The starting design was a 121-residue nanobody (VHH) modelled against a bacterial protein containing a methylated-DNA-[protein]-cysteine S-methyltransferase DNA binding domain, and it met the target with all three CDR loops. The structures and binding effects described here were computed, and experiments might show otherwise. Numbering runs sequentially along each chain, without an antibody scheme.

Target sequence: MKHVKDKYRGKTVYFHVLAELVRAAQYRGSTTYQDIAMIIGLPASGSHMGRETGQILGEISEDEVAADRPMLSSVAVGINGKPGSGFFSLARDLGLLQAGEDEVGFWQRQREGAYQAWKRPLPTTTKTAELIDKE

Starting design: EVQLVESGGGTVQPGGSLRLSCEVSGTISYNSIMGWDRQAPGKQRELVATITYDGYIKYADSVKGRFAISRDKDKNTVYLEMNNLKPEDTAVYYCDVSRISGRDFERKTSWGQGTQVTVSS

In silico complex, binder last:
């Protein structure tokens, strides 16, 4: 059962936000709800911005989890440097965040997993690996 | 489709130790929860221990400090080290793995057939 209704799936704005999340993950960094709001064409504050950024982040993370990757919304944070309550609510709905589990620890592990899942692959040639090993 | 094969059960004296293994055939994903349940004769099946993909561990109070769950990502294997075993630990032990897959986003659990652990003097 989907836990996030379809609003942005299949639209170009979904992929614009996805690209921003992947960029942040590849550099082992973060993005902000403000930056995401700007991508989807909304003001950087307000309840409508909060609902819409939460919606698109939820859709993307649900899709990532179904594709055997961590919640990519783990790289998106608010002004306090932490994800919003919607991140943890979806994580509970998906059975990822267990009863009694520390939320900050969970978030940090999801974020590290996203960093690993989206890091650039090493070249597939054996010669490159052998040269690295000799040093 | 996930297939699970438990091993390592047996008979030991009180205070003894056993190590259970569960070989998982199939996909273990970032959303997977692996664990061990047990069922003693005449009792309800109870959770013993779980480990999430990213390493969050939970134990039943009755085994905390005596049992240790772990996994080997390279071998796709889940372990349960059982120490200081007591007669009340006698049960069939089942390995389980749950994950979300497919377009329905439902969490589905697979179980093995179980391995018997008997603690008797």
């Amino acid at each position: 059962m989907k836990h996030v209704k379809d609003k942005y799936r299949g639209k170009t704005v979904y992929f614009h936000v996805l690209a921003e999340l992947v960029r942040a993950a590849q550099y082992r960094g973060s993005t902000t709800y403000q930056d995401i709001a700007m991508i989807i064409g909304l003001p950087a504050s307000g309840s409508h911005m909060g609902r819409e950024t939460g919606q698109i982040l939820g859709e993307i993370s649900e899709d990532e989890v179904a594709a055997d990757r961590p919640m990519l919304s783990s790289v998106a944070v608010g002004i306090n440097g932490k994800p919003g309550s919607g991140f943890f609510s979806l994580a509970r709905d998906l059975g990822l965040l267990q009863a009694g589990e520390d939320e900050v620890g969970f978030w940090q592990r999801q974020r590290e997993g996203a960093y690993q899942a989206w890091k650039r692959p090493l070249p597939t040639t054996t010669k490159t690996a052998e040269l690295i090993d000799k040093e | 489709e996930v297939q699970l094969v438990e091993s390592g059960g047996g008979t030991v004296q009180p205070g003894g130790s056993l190590r259970l293994s569960c070989e998982v055939s199939g996909t273990i994903s970032y959303n997977s929860i692996m664990g061990w349940d047990r069922q003693a004769p005449g009792k309800q099946r109870e959770l013993v221990a779980t480990i999430t993909y990213d390493g969050y561990i939970k134990y039943a109070d009755s085994v905390k400090g005596r049992f240790a769950i772990s996994r080997d990502k390279d071998k796709n294997t889940v372990y349960l080290e059982m120490n200081n075993l007591k007669p009340e630990d006698t049960a069939v032990y089942y390995c389980d793995v749950s994950r979300i897959s497919g377009r329905d986003f439902e969490r589905k659990t697979s179980w093995g057939q179980g391995t018997q652990v008997t603690v008797s003097s």

In the binder's CDR1, Ser29 hydrogen-bonded to target Asp68, Tyr30 lay against target Asp68, Arg69, Pro70 and Gly113, and Ile33 rested on target Gln98. In CDR2, Asp54 formed a salt bridge with target Arg109, while Tyr56 covered target Glu101 and Arg109. In CDR3, Arg99 paired with target Asp68, Ile100 met target Leu94, Asp104 made a backbone hydrogen bond with target Met1, and Phe105 sat against target Lys2, Glu62 and Ala66. Each step made one swap in the current lead, the best design up to that point.

Computationally, the binder carrying the first swap, N31H in CDR1, bound far more favorably than the starting design. Asn31 had only grazed target Val65, Asp68 and Leu96. His31 packed against Val65 and Leu96 and hydrogen-bonded to the backbone of target Arg69, while binder Tyr30 gained a backbone hydrogen bond to Asp68. A flat ring with polar nitrogens probably suited a site where nonpolar side chains border exposed backbone. This variant became the current lead.

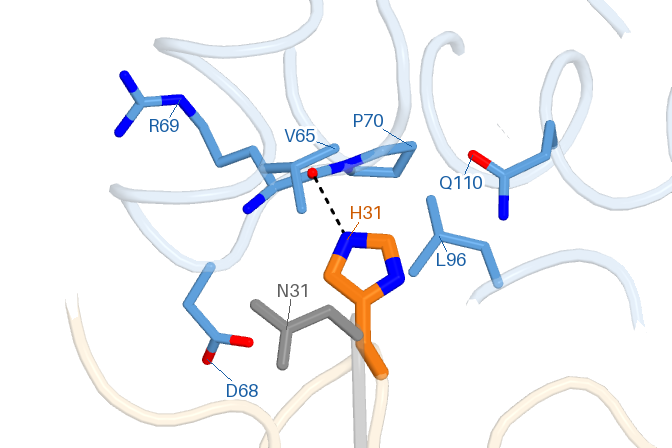
N31H near target Val65, Asp68, Arg69 and Leu96, with the old side chain gray, the new one orange and target residues blue, as in all close-ups. Here and below, any dashes link polar atoms that lie close in one sampled model; the description keeps to bonds found in a majority of the models.

The next swap, D54Q in CDR2, was classified by the model as strongly affinity-reducing. Asp54 had lain against target Arg109 and formed a salt bridge with it, which a neutral amide cannot do. The variant could not be placed reliably on the target, so its contacts were unknown, but losing that charge pair was a plausible cause. Asp54 was retained.

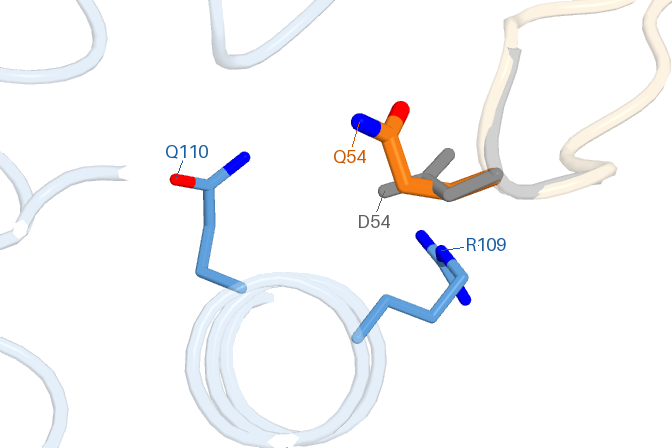
D54Q overlaid on the earlier design's pose, with target Arg109 and Gln110.

With I33L in CDR1, predicted binding went down. Ile33 had packed against target Gln98, whereas Leu33 scarcely reached it. The two residues are equal in size and similarly hydrophobic, so the difference probably lay in shape: isoleucine branches closer to the backbone and may have put its bulk where Gln98 could meet it. The swap was dropped.

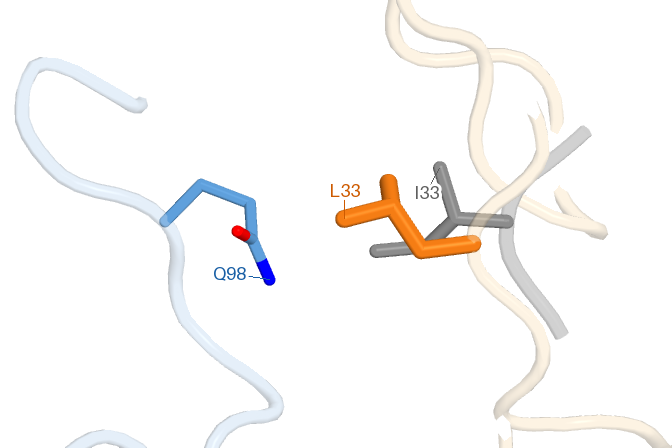
I33L beside target Gln98.

With D54E in place, modelled binding was weaker than for the current lead. Glu54 still lay against target Arg109 and added a hydrogen bond to target Gln110, but the salt bridge was gone. Negative charge alone was therefore insufficient. Both this result and D54Q suggested that the shorter aspartate held a carboxylate at the right distance from Arg109, and it stayed.

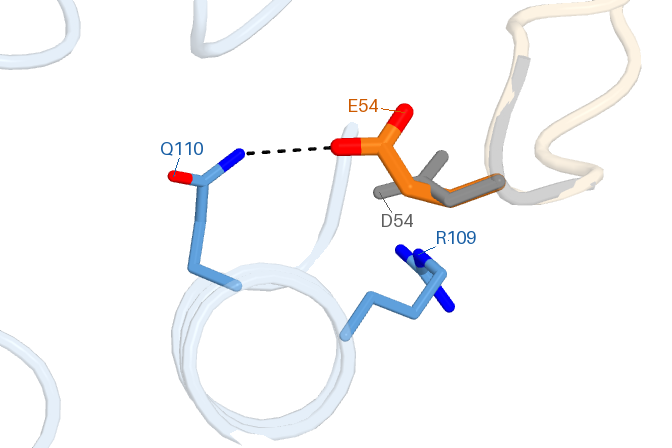
D54E with target Arg109 and Gln110.

The binder carrying F105T in CDR3 was computed to bind less favorably than the current lead. There, Phe105 spanned target Glu62, Val65, Ala66 and Leu94. Thr105 kept Ala66 and Leu94 and hydrogen-bonded to the backbone of target Met1, but no longer covered Glu62 or Val65. The new polar contact apparently did not repay the loss of a broad ring on this helical surface, and Phe105 was kept.

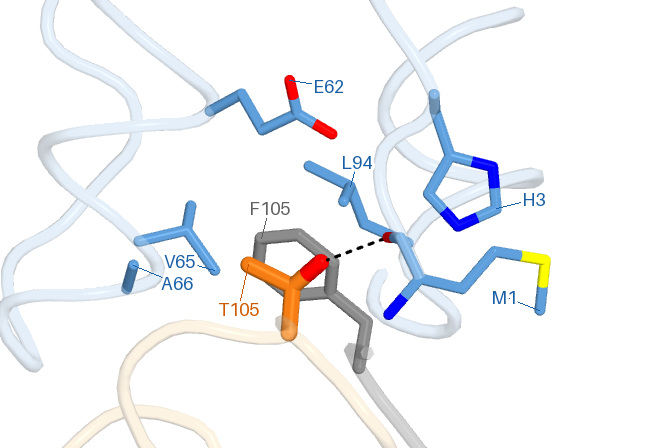
F105T among target Met1, Glu62, Val65, Ala66 and Leu94.

Prediction placed K58F, in CDR2, in the strongly affinity-reducing class. Lys58 had donated a hydrogen bond to the backbone of target Ala99, which a phenyl ring cannot do. No dependable binding arrangement emerged for the variant, leaving it unclear whether the missing bond, the lost charge or the added bulk mattered most. The current lead was unchanged.

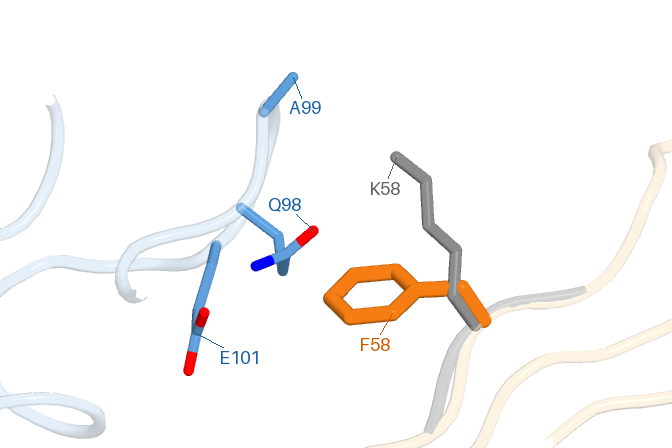
K58F superposed on the earlier design's pose, near target Gln98, Ala99 and Glu101.

Expected binding fell sharply with Y56R in CDR2. Tyr56 had covered target Gln98, Glu101 and Arg109. Arg56 packed against Glu101 and formed a salt bridge with it, but gave up the other packing and brought positive charge near Arg109. Elsewhere, binder Ser29 and His31 took over from Tyr30 in packing against target Asp68, and binder Lys58 lost its bond to Ala99. Removing the aromatic face was a likely cost, possibly compounded by repulsion, and the swap was discarded.

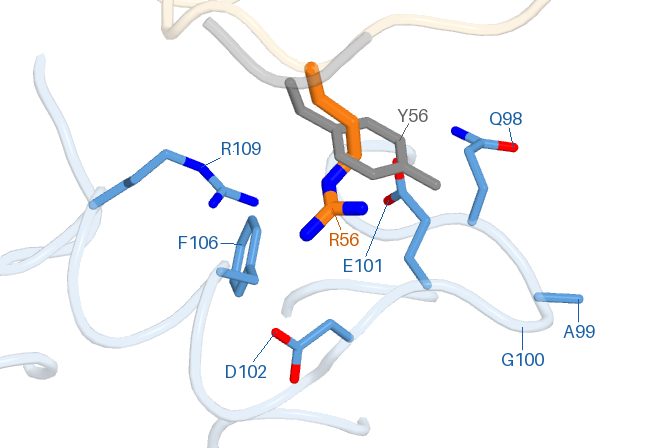
Y56R with target Gln98, Glu101, Arg109 and their neighbors.

With K58N, predicted binding to the target was weaker than for the current lead. Asparagine can donate hydrogen bonds, but it is much shorter than lysine, and Asn58 neither reached the backbone of target Ala99 nor made any other lasting contact. Together with K58F, this suggested that a long, flexible, positively charged side chain suited the position. Lys58 remained.

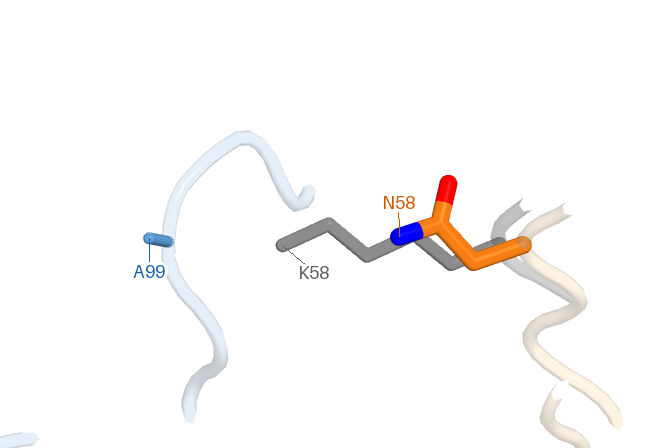
K58N and target Ala99.

In the calculations, the binder with R107T in CDR3 bound far less favorably than the current lead. Arg107 had hydrogen-bonded to the backbone of target Gly95, probably beyond the reach of a threonine. The variant gave no trustworthy complex, so a role for this arginine in anchoring CDR3 could only be inferred. The swap was not carried forward.

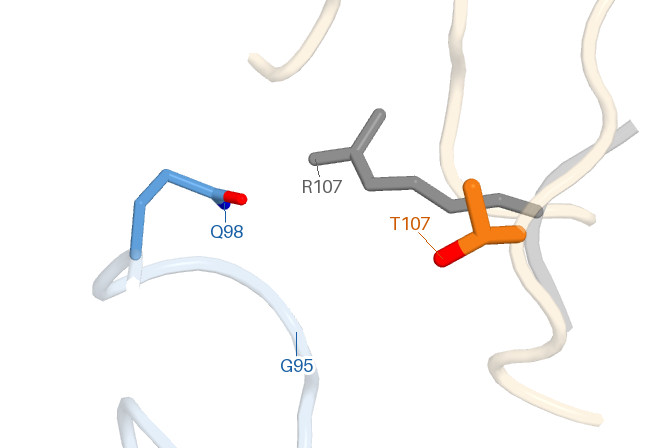
R107T with target Gly95 and Gln98.

The CDR1 mutant Y30Q was predicted to be strongly affinity-reducing. Tyr30 had packed against target Asp68 and Pro70 and made a backbone hydrogen bond to Asp68. The variant bound in a different pose, with Gln30 making a backbone hydrogen bond to target His16 instead. Aromatic rings often stack well on proline, and this one may have helped fix the nanobody's orientation. Tyr30 was preserved.

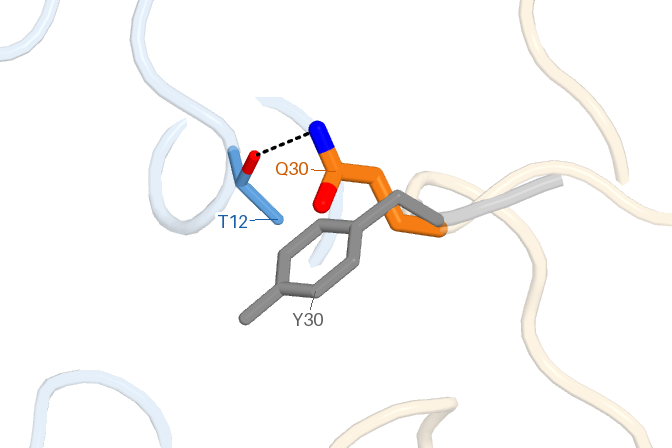
Y30Q with the old binder laid onto the new pose, showing target Thr12.

On introducing Y56W in CDR2, computed binding went up. Trp56 kept the tyrosine's packing against target Gln98, Glu101 and Arg109 and extended it to target Gly100. In contrast to arginine, the larger indole offered more flat surface without adding charge, which probably explained the gain. Binder Lys58 lost its hydrogen bond to Ala99, so that bond was evidently dispensable in this setting. The Trp56 variant became the current lead.

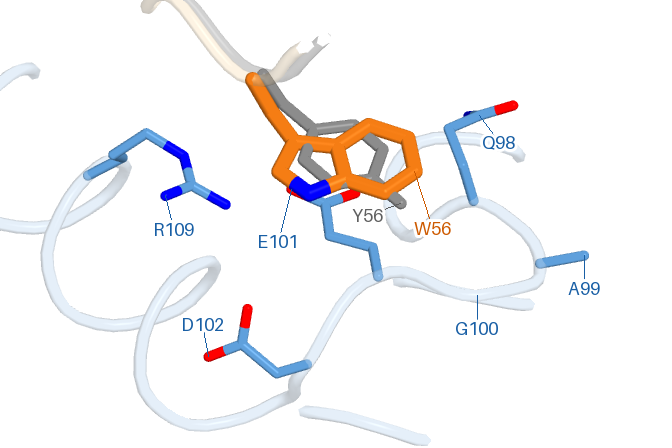
Y56W alongside target Gln98, Gly100, Glu101 and Arg109.

With I33Q in CDR1, modelled binding was weaker than for the current lead. Gln33 only brushed target Gly95 and Gln98, giving up the packing of Ile33 on Gln98 without gaining a hydrogen bond. As with leucine, a side chain lacking isoleucine's branch near the backbone seemed to fit poorly, and Ile33 was left in place.

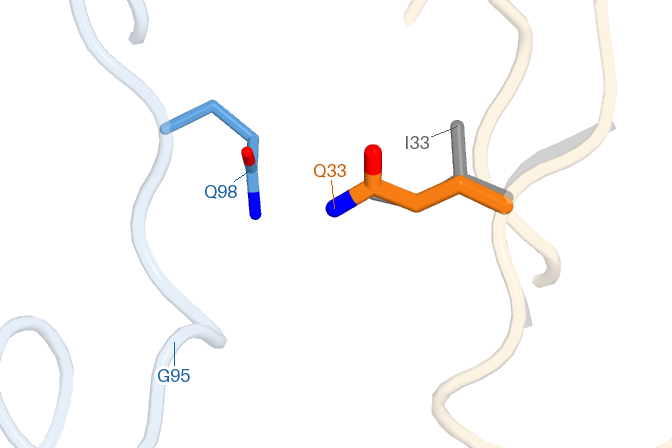
I33Q near target Gly95 and Gln98.

Computationally, the binder carrying T52R in CDR2 compared favorably with the current lead. Thr52 had made no persistent contact. The longer Arg52 hydrogen-bonded to the backbone of target Leu96 and formed a salt bridge with target Glu101, although it approached the like-charged target Arg109 and binder Trp56 lost contact with Gly100. Arg56 had met the same pair of charges, but here no aromatic ring was sacrificed and a backbone bond was added, which may explain the opposite result. This variant became the current lead.

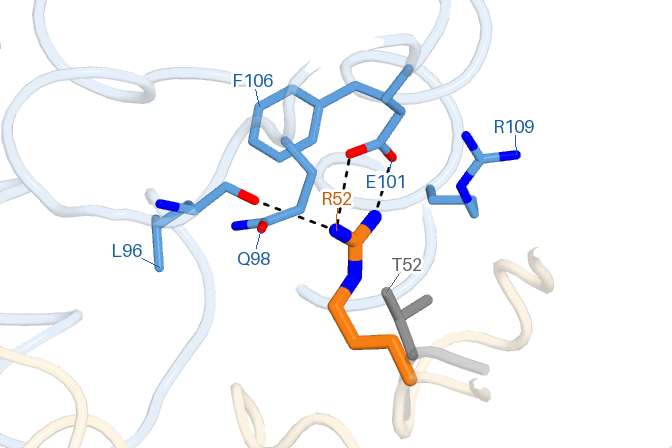
T52R with target Leu96, Gln98, Glu101 and Arg109.

The swap R52H was classed computationally as affinity-reducing. His52 packed against target Gln98, while binder Trp56 regained Gly100 and binder Phe105 picked up target Met1. However, the bond to the Leu96 backbone and the salt bridge with Glu101 both disappeared. These interactions seemed to be worth more than the extra packing and the relief of repulsion from Arg109, and Arg52 was kept.

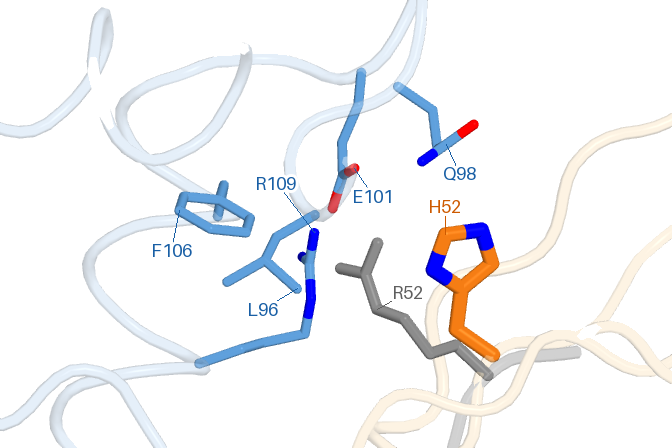
R52H with target Leu96, Gln98, Glu101 and Arg109.

With D104T in CDR3, predicted binding stayed about the same. Although Asp104 had bonded to the backbone of target Met1 in the starting design, it had no stable target contact in the current lead, and neither did Thr104. The side chain thus appeared to contribute little, and the swap was not adopted.

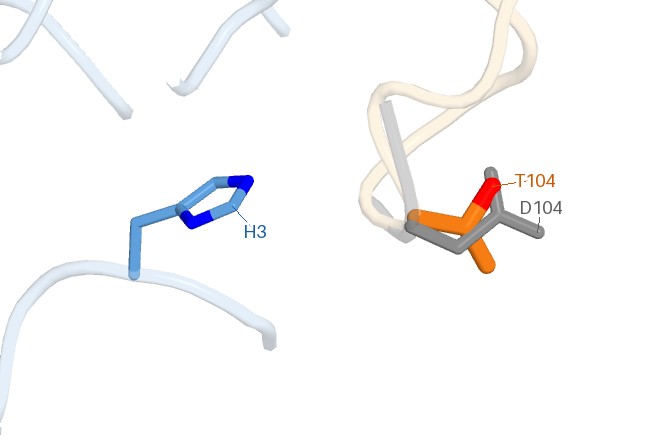
D104T and target His3.

With the reversion W56Y in place, expected binding was about the same as for the current lead. Both rings covered target Gln98, Glu101 and Arg109, and with tyrosine, binder Asp54 no longer lay close to the like-charged Glu101. Tryptophan's earlier advantage may have depended on the Gly100 contact, which had vanished when Arg52 arrived. Trp56 was retained.

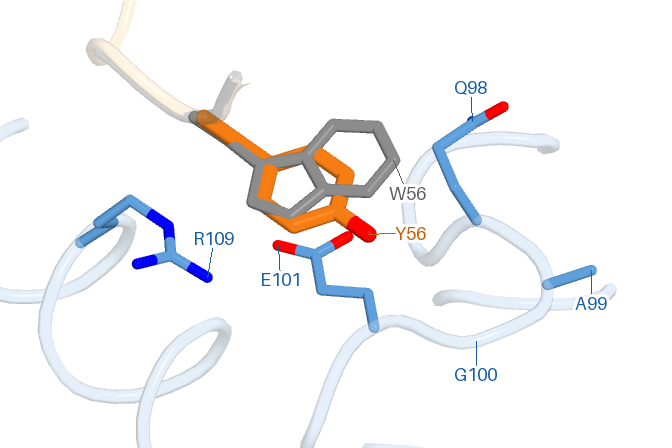
W56Y with target Gln98, Gly100, Glu101 and Arg109.

The best design overall combined N31H, Y56W and T52R. It was predicted to bind far better than the starting design, with a confidently modelled interface.

Final design: EVQLVESGGGTVQPGGSLRLSCEVSGTISYHSIMGWDRQAPGKQRELVATIRYDGWIKYADSVKGRFAISRDKDKNTVYLEMNNLKPEDTAVYYCDVSRISGRDFERKTSWGQGTQVTVSS

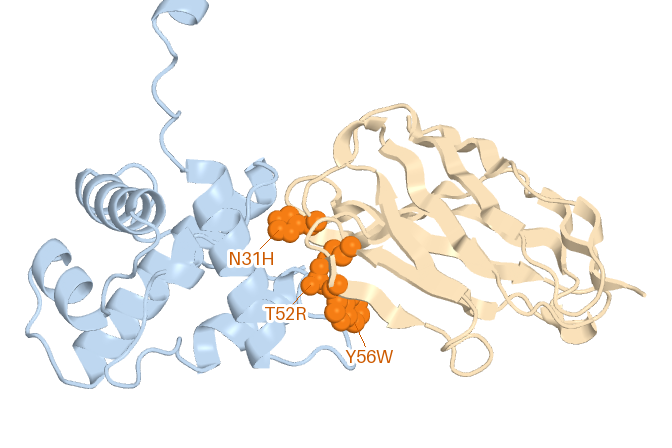
The whole final complex, with the target pale blue, the binder pale orange and side chains that differ from the start as orange spheres.

Taken together, the predictions favored a binder that gripped both the target's Glu62 to Pro70 stretch and its Leu94 to Glu101 segment with nearby Arg109. On the first, they favored rings: binder Tyr30 against Asp68 and Pro70, His31 bridging Val65 and Leu96 while bonding to the Arg69 backbone, and Phe105 across Glu62, Val65, Ala66 and Leu94. On the second, they favored binder Ile33 against Gln98, tryptophan or tyrosine at position 56, a short acid at 54 for Arg109, and a long basic side chain at 52 for Glu101 and the Leu96 backbone. They also favored keeping binder Arg107, which reached the Gly95 backbone, and Lys58, although the final contacts did not explain the latter. Binder Ile100 lay on target Leu96 and binder Arg103 paired with target Glu62 and Asp63, but neither was varied.

The predictions disfavored replacing the interface aromatics with non-aromatic polar residues, lengthening or neutralizing Asp54, reshaping Ile33, and shortening the long basic side chains. A new hydrogen bond or salt bridge was predicted to help where the binder had made little contact, but not where it displaced good packing or an existing charge pair.